The target was the YokE-like PH domain-containing protein from Lacticaseibacillus.

Target sequence: MPAFTRQDALNVMNDLGLPDDNNFLYAFATKPLKNEVIWNVLSNVPQLFSAFFEYPVVMVFTENKIYVHAVGGKHKGETTVFNNAQIAEFEIRTSAMQSNIEFSYEGKPLRFWFMADSTGRLAYVHENYESLATKRWFDLI

Starting minibinder sequence: DEELEYYFSDLMAMAEALAEGNNNARARLVLAAARAIYEVYAKTNDGKEMEEELEDFEEYLEEREQ

A model of the two together, with the target as the first chain:
């Protein structure tokens, strides 16, 4: 089974030149759906629609910036950087199904999700979620 | 068909994250999406690796649900 271990996330952070401060999450981001074959699949199983719009990322939170680095999909290896000073309406919403990270950046809404109660190989996501909450997500909240 | 491989890989990663977060019901929905990709892919391609991954993940979920 595929797994994205804590060491895999640290390798991404090392490539970005970022220190480990229990400040990163394995999460999922929204993507545009462009493949016609996938649209045909969705016409037969519409309840699965949202699953095809998401891809895995490593999100790294710092005092000044959020880094979002794609670790799956056709954009694997791409990094998007958000300056905290320009982030608006930052919100963490935790439900029984998942935890959502939402904010506005340069007028565009962004959404990511992760599993705050992760265990096993993804237990570091839970630990880092608690660490980030203690820091108030670097005062974005 | 290379894009189908990307969609399959992303869906399997998502299903694992959901299962590790104790949301087995949603993990199975995402697994169903991955199986749908496999079925389209296997019509024109060798789907053996995808089929094995799906079978291994089904076993994993069954063990967690006991």
């Amino acid at each position: 089974m595929p797994a994205f271990t804590r060491q895999d996330a640290l390798n991404v952070m090392n490539d970005l030149g970022l220190p480990d401060d229990n400040n990163f999450l394995y999460a999922f981001a929204t993507k545009p759906l462009k493949n016609e074959v996938i649209w045909n699949v969705l016409s037969n199983v519409p309840q699965l629609f949202s699953a095809f719009f998401e891809y895995p990322v490593v999100m790294v939170f710092t005092e000044n910036k959020i880094y979002v680095h794609a670790v799956g999909g056709k954009h694997k290896g791409e990094t998007t950087v958000f300056n905290n000073a320009q982030i608006a309406e930052f919100e963490i919403r935790t439900s029984a199904m998942q935890s959502n990270i939402e904010f506005s950046y340069e007028g565009k809404p962004l959404r990511f999700w992760f599993m705050a109660d992760s265990t096993g190989r993804l237990a570091y996501v839970h630990e880092n979620y608690e660490s980030l909450a203690t820091k108030r997500w670097f005062d974005l909240i | 068909d290379e894009e189908l491989e990307y969609y399959f890989s992303d869906l399997m990663a998502m299903a694992e994250a959901l299962a590790e977060g104790n949301n087995n019901a949603r993990a199975r929905l995402v697994l169903a999406a991955a199986r749908a990709i496999y079925e389209v892919y296997a019509k024109t391609n060798d789907g053996k690796e995808m089929e094995e991954e799906l079978e291994d993940f089904e076993e994993y979920l069954e063990e967690r649900e006991q």

All structures and changes in binding reported here were predicted, not measured.

Entry for the M12L+E16D+N23D mutant. Predicted verdict: improved binder, and the new incumbent. On binder helix 1, M12 had only grazed target P2, whereas L12 settled against target M1. D16 kept the salt bridge to target R121 but gave up the contacts E16 had made with target A3. In the binder's loop, D23 sat closer against target M97. No single substitution could be credited.

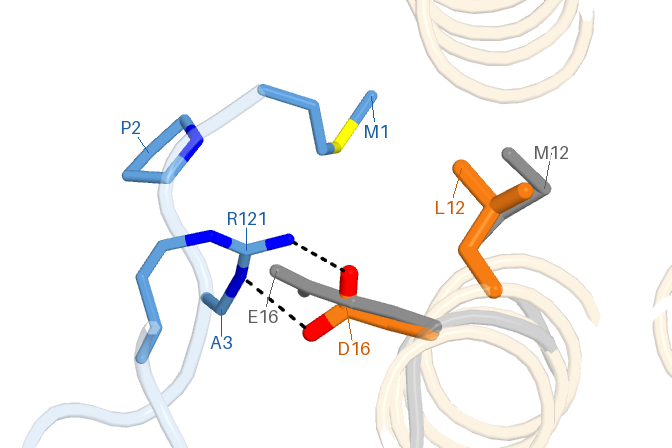
E16D and M12L near target M1, P2, A3 and R121, with old side chains gray, new ones orange and target residues blue. Here and below, any dashes link polar atoms that lie close in one sampled model; some don't hold up in repeat predictions, and the text doesn't count them.

Flag on E3A+R26L+R64Y: large predicted affinity loss. R26, on binder helix 2, had hydrogen-bonded to target Q98, while binder E3 had no stable partner and R64 only brushed target T119. The mutant could not be placed reliably on the target. Suspicion fell on R26L, since a leucine side chain cannot form hydrogen bonds.

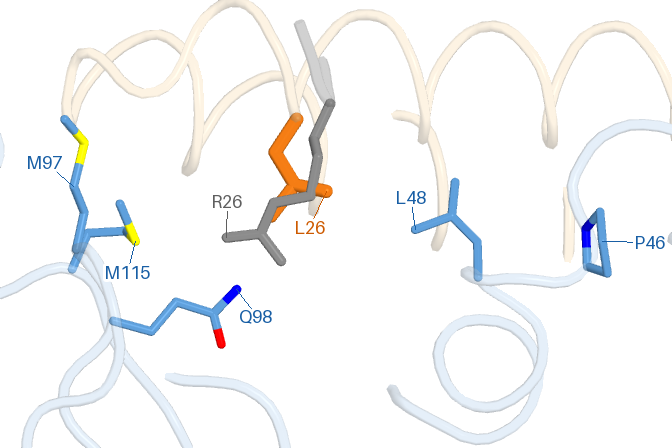
R26L with target P46, L48, M97, Q98 and M115.

If R26E alone was made, the binder was predicted to bind far worse. Again no dependable complex emerged. Swapping the arginine that had bonded to target Q98 for an acid was enough, suggesting that this site favored a hydrogen-bond donor, a positive charge or both.

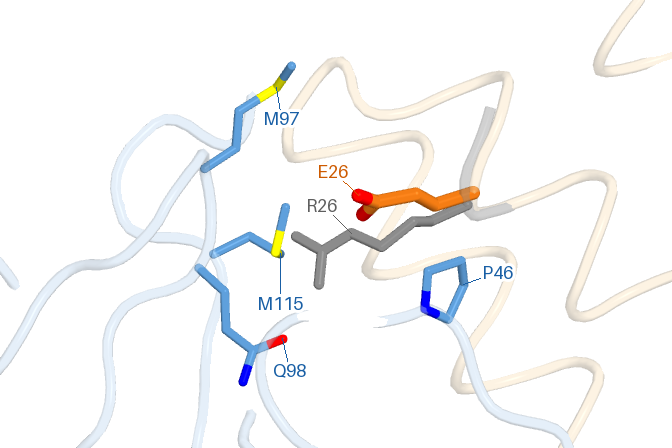
R26E, overlaid on the incumbent's pose, with target P46, M97, Q98 and M115.

Mutant Y6H+D16L+R26Q; predicted target binding diminished. On helix 1, H6 largely lost the tyrosine's contact with target G73 and K74. L16 lay against target M1 and A3 but could not pair with target R121, and binder E20 also lost its salt bridge there. Q26 let go of target Q98 and only skimmed Q47. Any of these losses might have contributed.

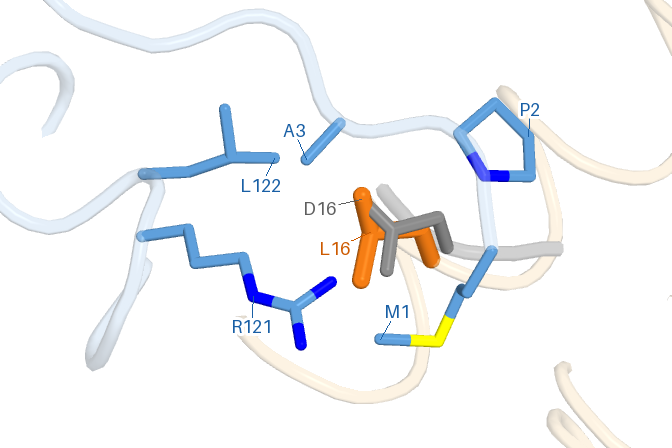
D16L among target M1, P2, A3, R121 and L122.

There was reason to expect that M14Q made binding stronger, and it was carried into the incumbent. M14, on helix 1, had rested among target F28, A51, E54 and W113. Glutamine kept most of that packing and added hydrogen bonds to the target backbone at A51 and E54. Similar in length to methionine, it probably filled the same space while satisfying polar groups at the site's edge.

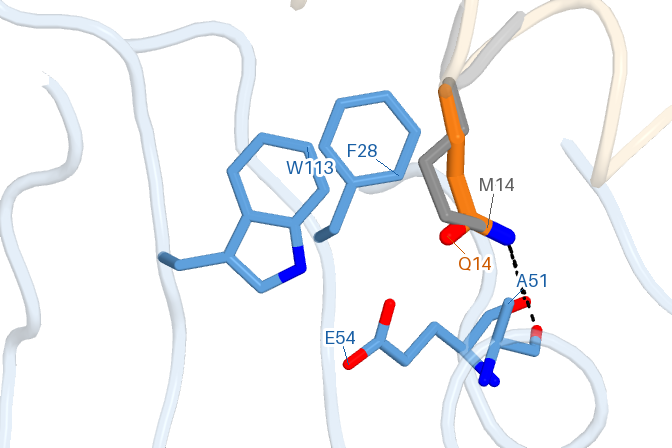
M14Q with target F28, A51, E54 and W113.

Predicted affinity after D10T+A13L+L18Y, all on helix 1, stood below the incumbent's. T10 still touched target P56 but lost target Y55 and the aspartate's hydrogen bond to the G73 backbone. L13 added contact with target P2, and Y18 a hydrogen bond to target Q98, but binder Q14 lost its bond to the target E54 backbone. The lost backbone bonds may have outweighed the additions.

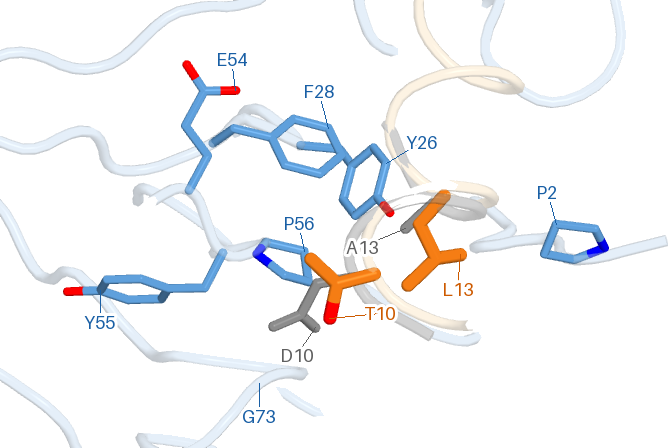
D10T and A13L with target P2, F28, E54, Y55, P56 and G73.

Entry for the E20D mutant. Predicted verdict: impaired binder. Near the end of helix 1, D20 retained the backbone-mediated bonds to target T119, the salt bridge to R121 and the contact with L122. It lost the glutamate's hydrogen bond to the target R121 backbone, plausibly because aspartate is one methylene shorter. Keeping the charge appeared insufficient.

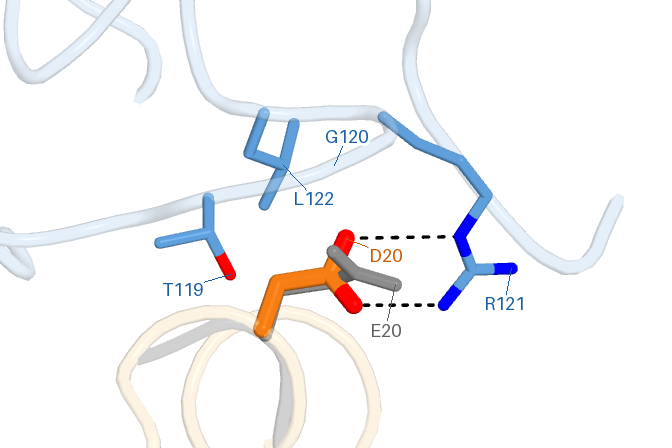
E20D beside target T119, G120, R121 and L122.

Flag on E20D+D23T+Y60L: large computed affinity loss. No trustworthy binding geometry was found. In the incumbent, D23 had leaned on target M97, and Y60, on helix 3, had only grazed target R121. As E20D alone had cost less, D23T, Y60L or their combination probably added to the damage.

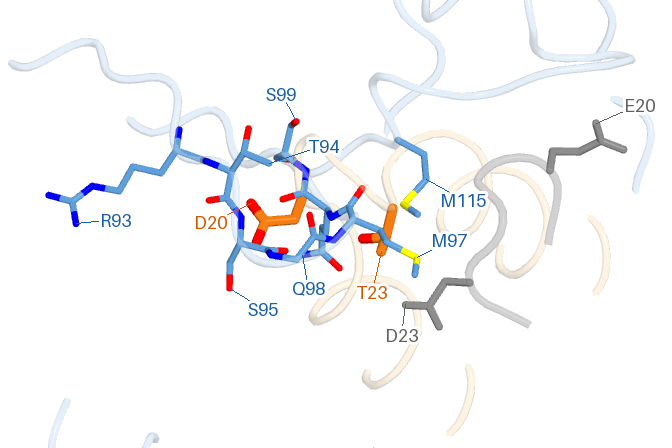
E20D and D23T, overlaid on the incumbent's pose, with target R93 through S99 and M115.

If S9A+A13S+D16H was made, the binder was expected to bind worse. Binder position 9 stayed out of steady contact, and S13 met target F28 as alanine had. H16 bonded to the target P2 backbone and touched A3 and L122, but neither it nor binder E20 formed a salt bridge with target R121. As with the mutant containing D16L, this suggested that the acid at binder position 16 was useful.

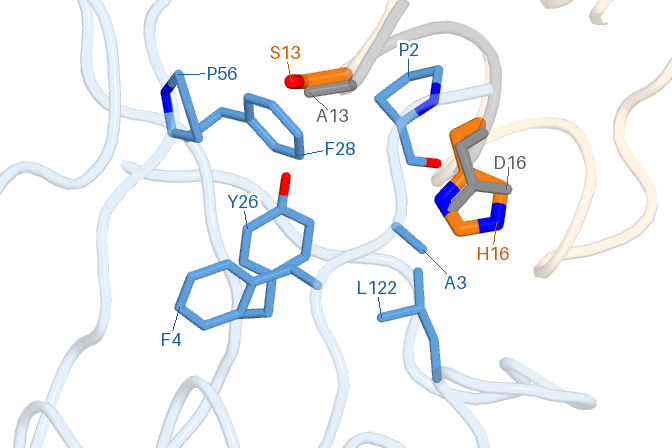
D16H and A13S with target P2, A3, F28, P56 and L122.

Mutant S9F+E20N+I37L; modelled binding roughly preserved, and the incumbent retained. N20 kept the contacts with target T119 and L122 but lost both the salt bridge and the backbone bond to R121. F9 brushed target M1, while L37, on helix 2, reached target I38 as well as F52. Gains here and near the binder's N-terminus may have offset the losses, or asparagine may simply have been tolerated.

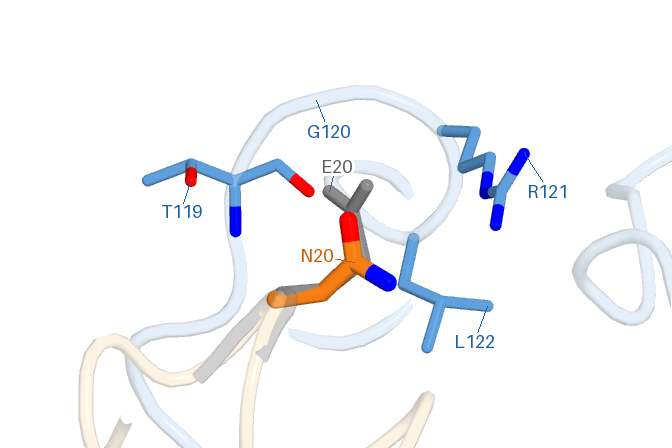
E20N beside target T119, G120, R121 and L122.

There was reason to expect that Q14R made binding much weaker. Arginine still lay against target F28, A51 and W113, and gained a hydrogen bond to S50 and a salt bridge to E54. However, glutamine's bonds to the target backbone at A51 and E54 disappeared. This partly aromatic site seemed to suit a neutral amide better than a longer, charged group that is costly to strip of water.

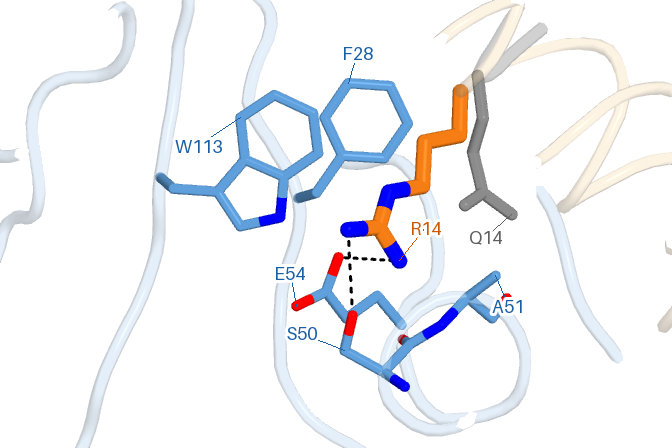
Q14R with target F28, S50, A51, E54 and W113.

Computed affinity after Y7I+L11W+Y60I stood far below the incumbent's. On helix 1, position 7 moved from target F52 to I38, and position 11 exchanged target A51 for I38 while keeping F52. I60 had no lasting contact, and binder I37 lost target F52. The bulky tryptophan may have disturbed the packing around that phenylalanine, though it was not tested alone.

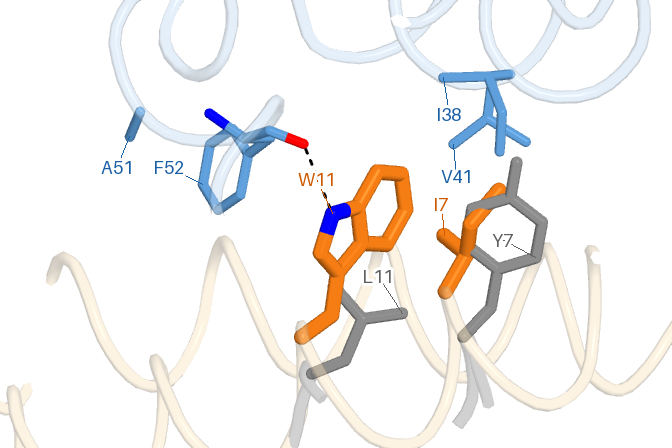
L11W and Y7I with target I38, V41, A51 and F52.

Entry for the Y7F+L12V+R26K mutant. Predicted verdict: about equivalent, and not carried forward. F7 touched target F52 more lightly than tyrosine had, while V12 sat more firmly against target P2. K26 kept the hydrogen bond to target Q98, consistent with a preference for a positively charged donor at that binder position.

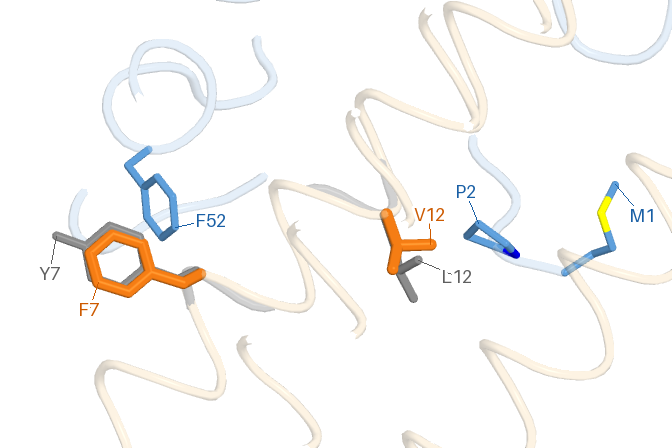
Y7F and L12V with target M1, P2 and F52.

Flag on A17E: large predicted affinity loss. This helix 1 alanine had fitted against target F28, and the mutant yielded no reliable bound arrangement. Glutamate probably brought too much bulk and charge into a snug, hydrophobic spot.

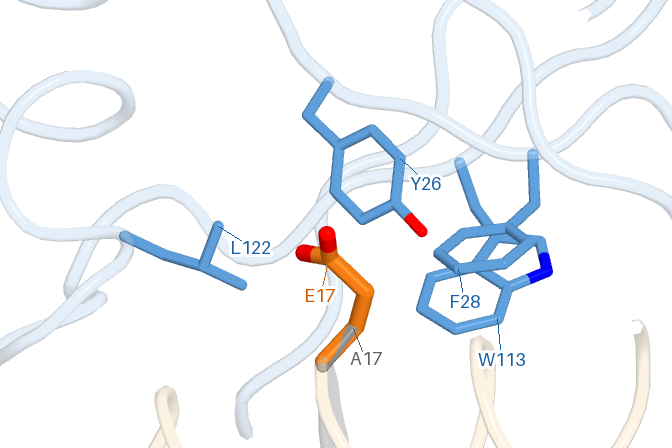
A17E, overlaid on the incumbent's pose, with target Y26, F28, W113 and L122.

If E20F was made, the binder was predicted to bind worse. Its backbone still bonded to target T119, and the ring lay along target G120, R121 and L122. That packing apparently did not repay the loss of glutamate's salt bridge and hydrogen bond to target R121.

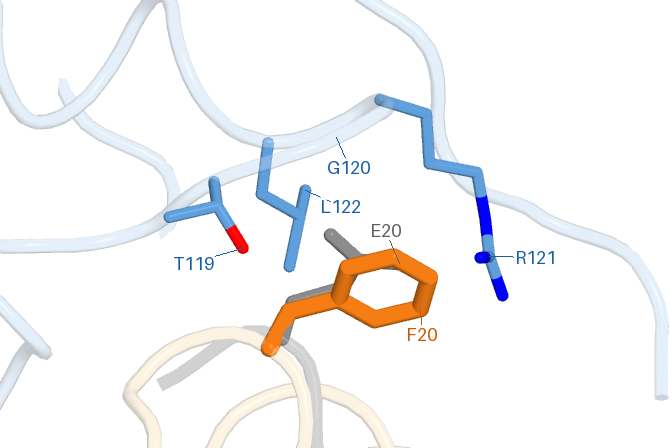
E20F beside target T119, G120, R121 and L122.

Mutant Y7K+A33L+R64K; predicted target binding enhanced, making it the incumbent. K7 replaced tyrosine's packing against target F52 with a hydrogen bond to that residue's backbone. On helix 2, L33 kept alanine's contact with target F52 and extended to L48, plausibly covering more of this hydrophobic patch. K64, on helix 3, lost a faint contact with target T119. Their separate contributions remained unresolved.

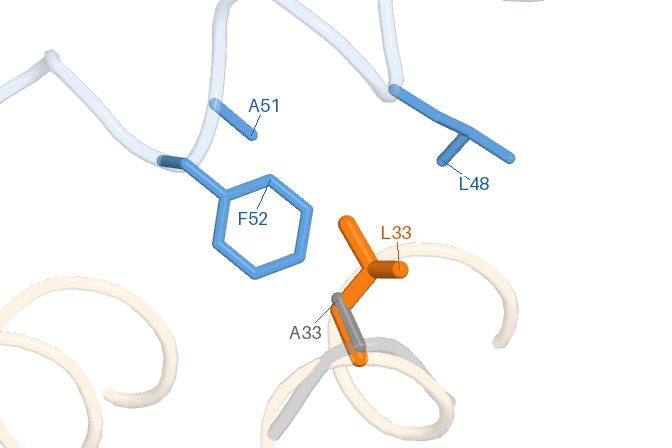
A33L with target L48, A51 and F52.

The best design overall carried Y7K+M12L+M14Q+E16D+N23D+A33L+R64K. It was predicted to bind far better than the start, with a confidently modelled interface.

Final sequence: DEELEYKFSDLLAQADALAEGNDNARARLVLALARAIYEVYAKTNDGKEMEEELEDFEEYLEEKEQ

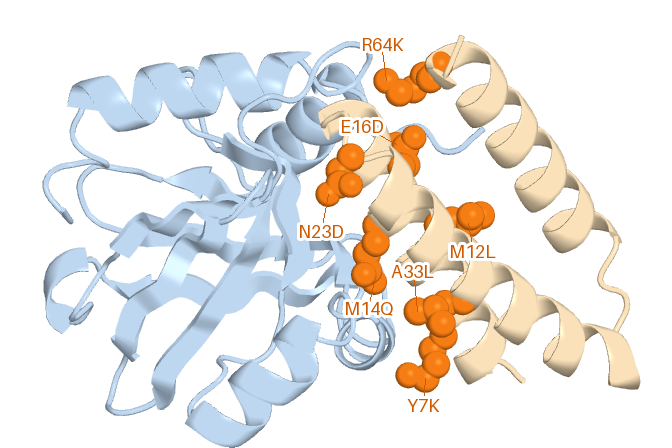
The final complex, target pale blue and binder pale orange, with side chains that differ from the start as orange spheres.

The predictions favored an interface carried mainly by binder helix 1. The clearest gain was neutral Q14, which bonded to the target backbone at A51 and E54. Beside it, small A13 and A17 fitted target F28, and L18 covered target W113 and M115. Acids suited the flanks: binder D10 at the target G73 backbone, and D16 and E20 at target R121, although N20 was tolerated in one combination. On helix 2, the predictions favored arginine or lysine at position 26, facing target Q98. Aliphatic binder L11, L33 and I37 surrounded target F52, with binder K7 bonding to its backbone.

The substitutions to avoid, as predicted singly, were R26E, A17E and Q14R, and less severely E20D and E20F. Evidence against removing the acids at binder positions 10 and 16, or placing tryptophan at 11, came only from combined mutants and was less certain.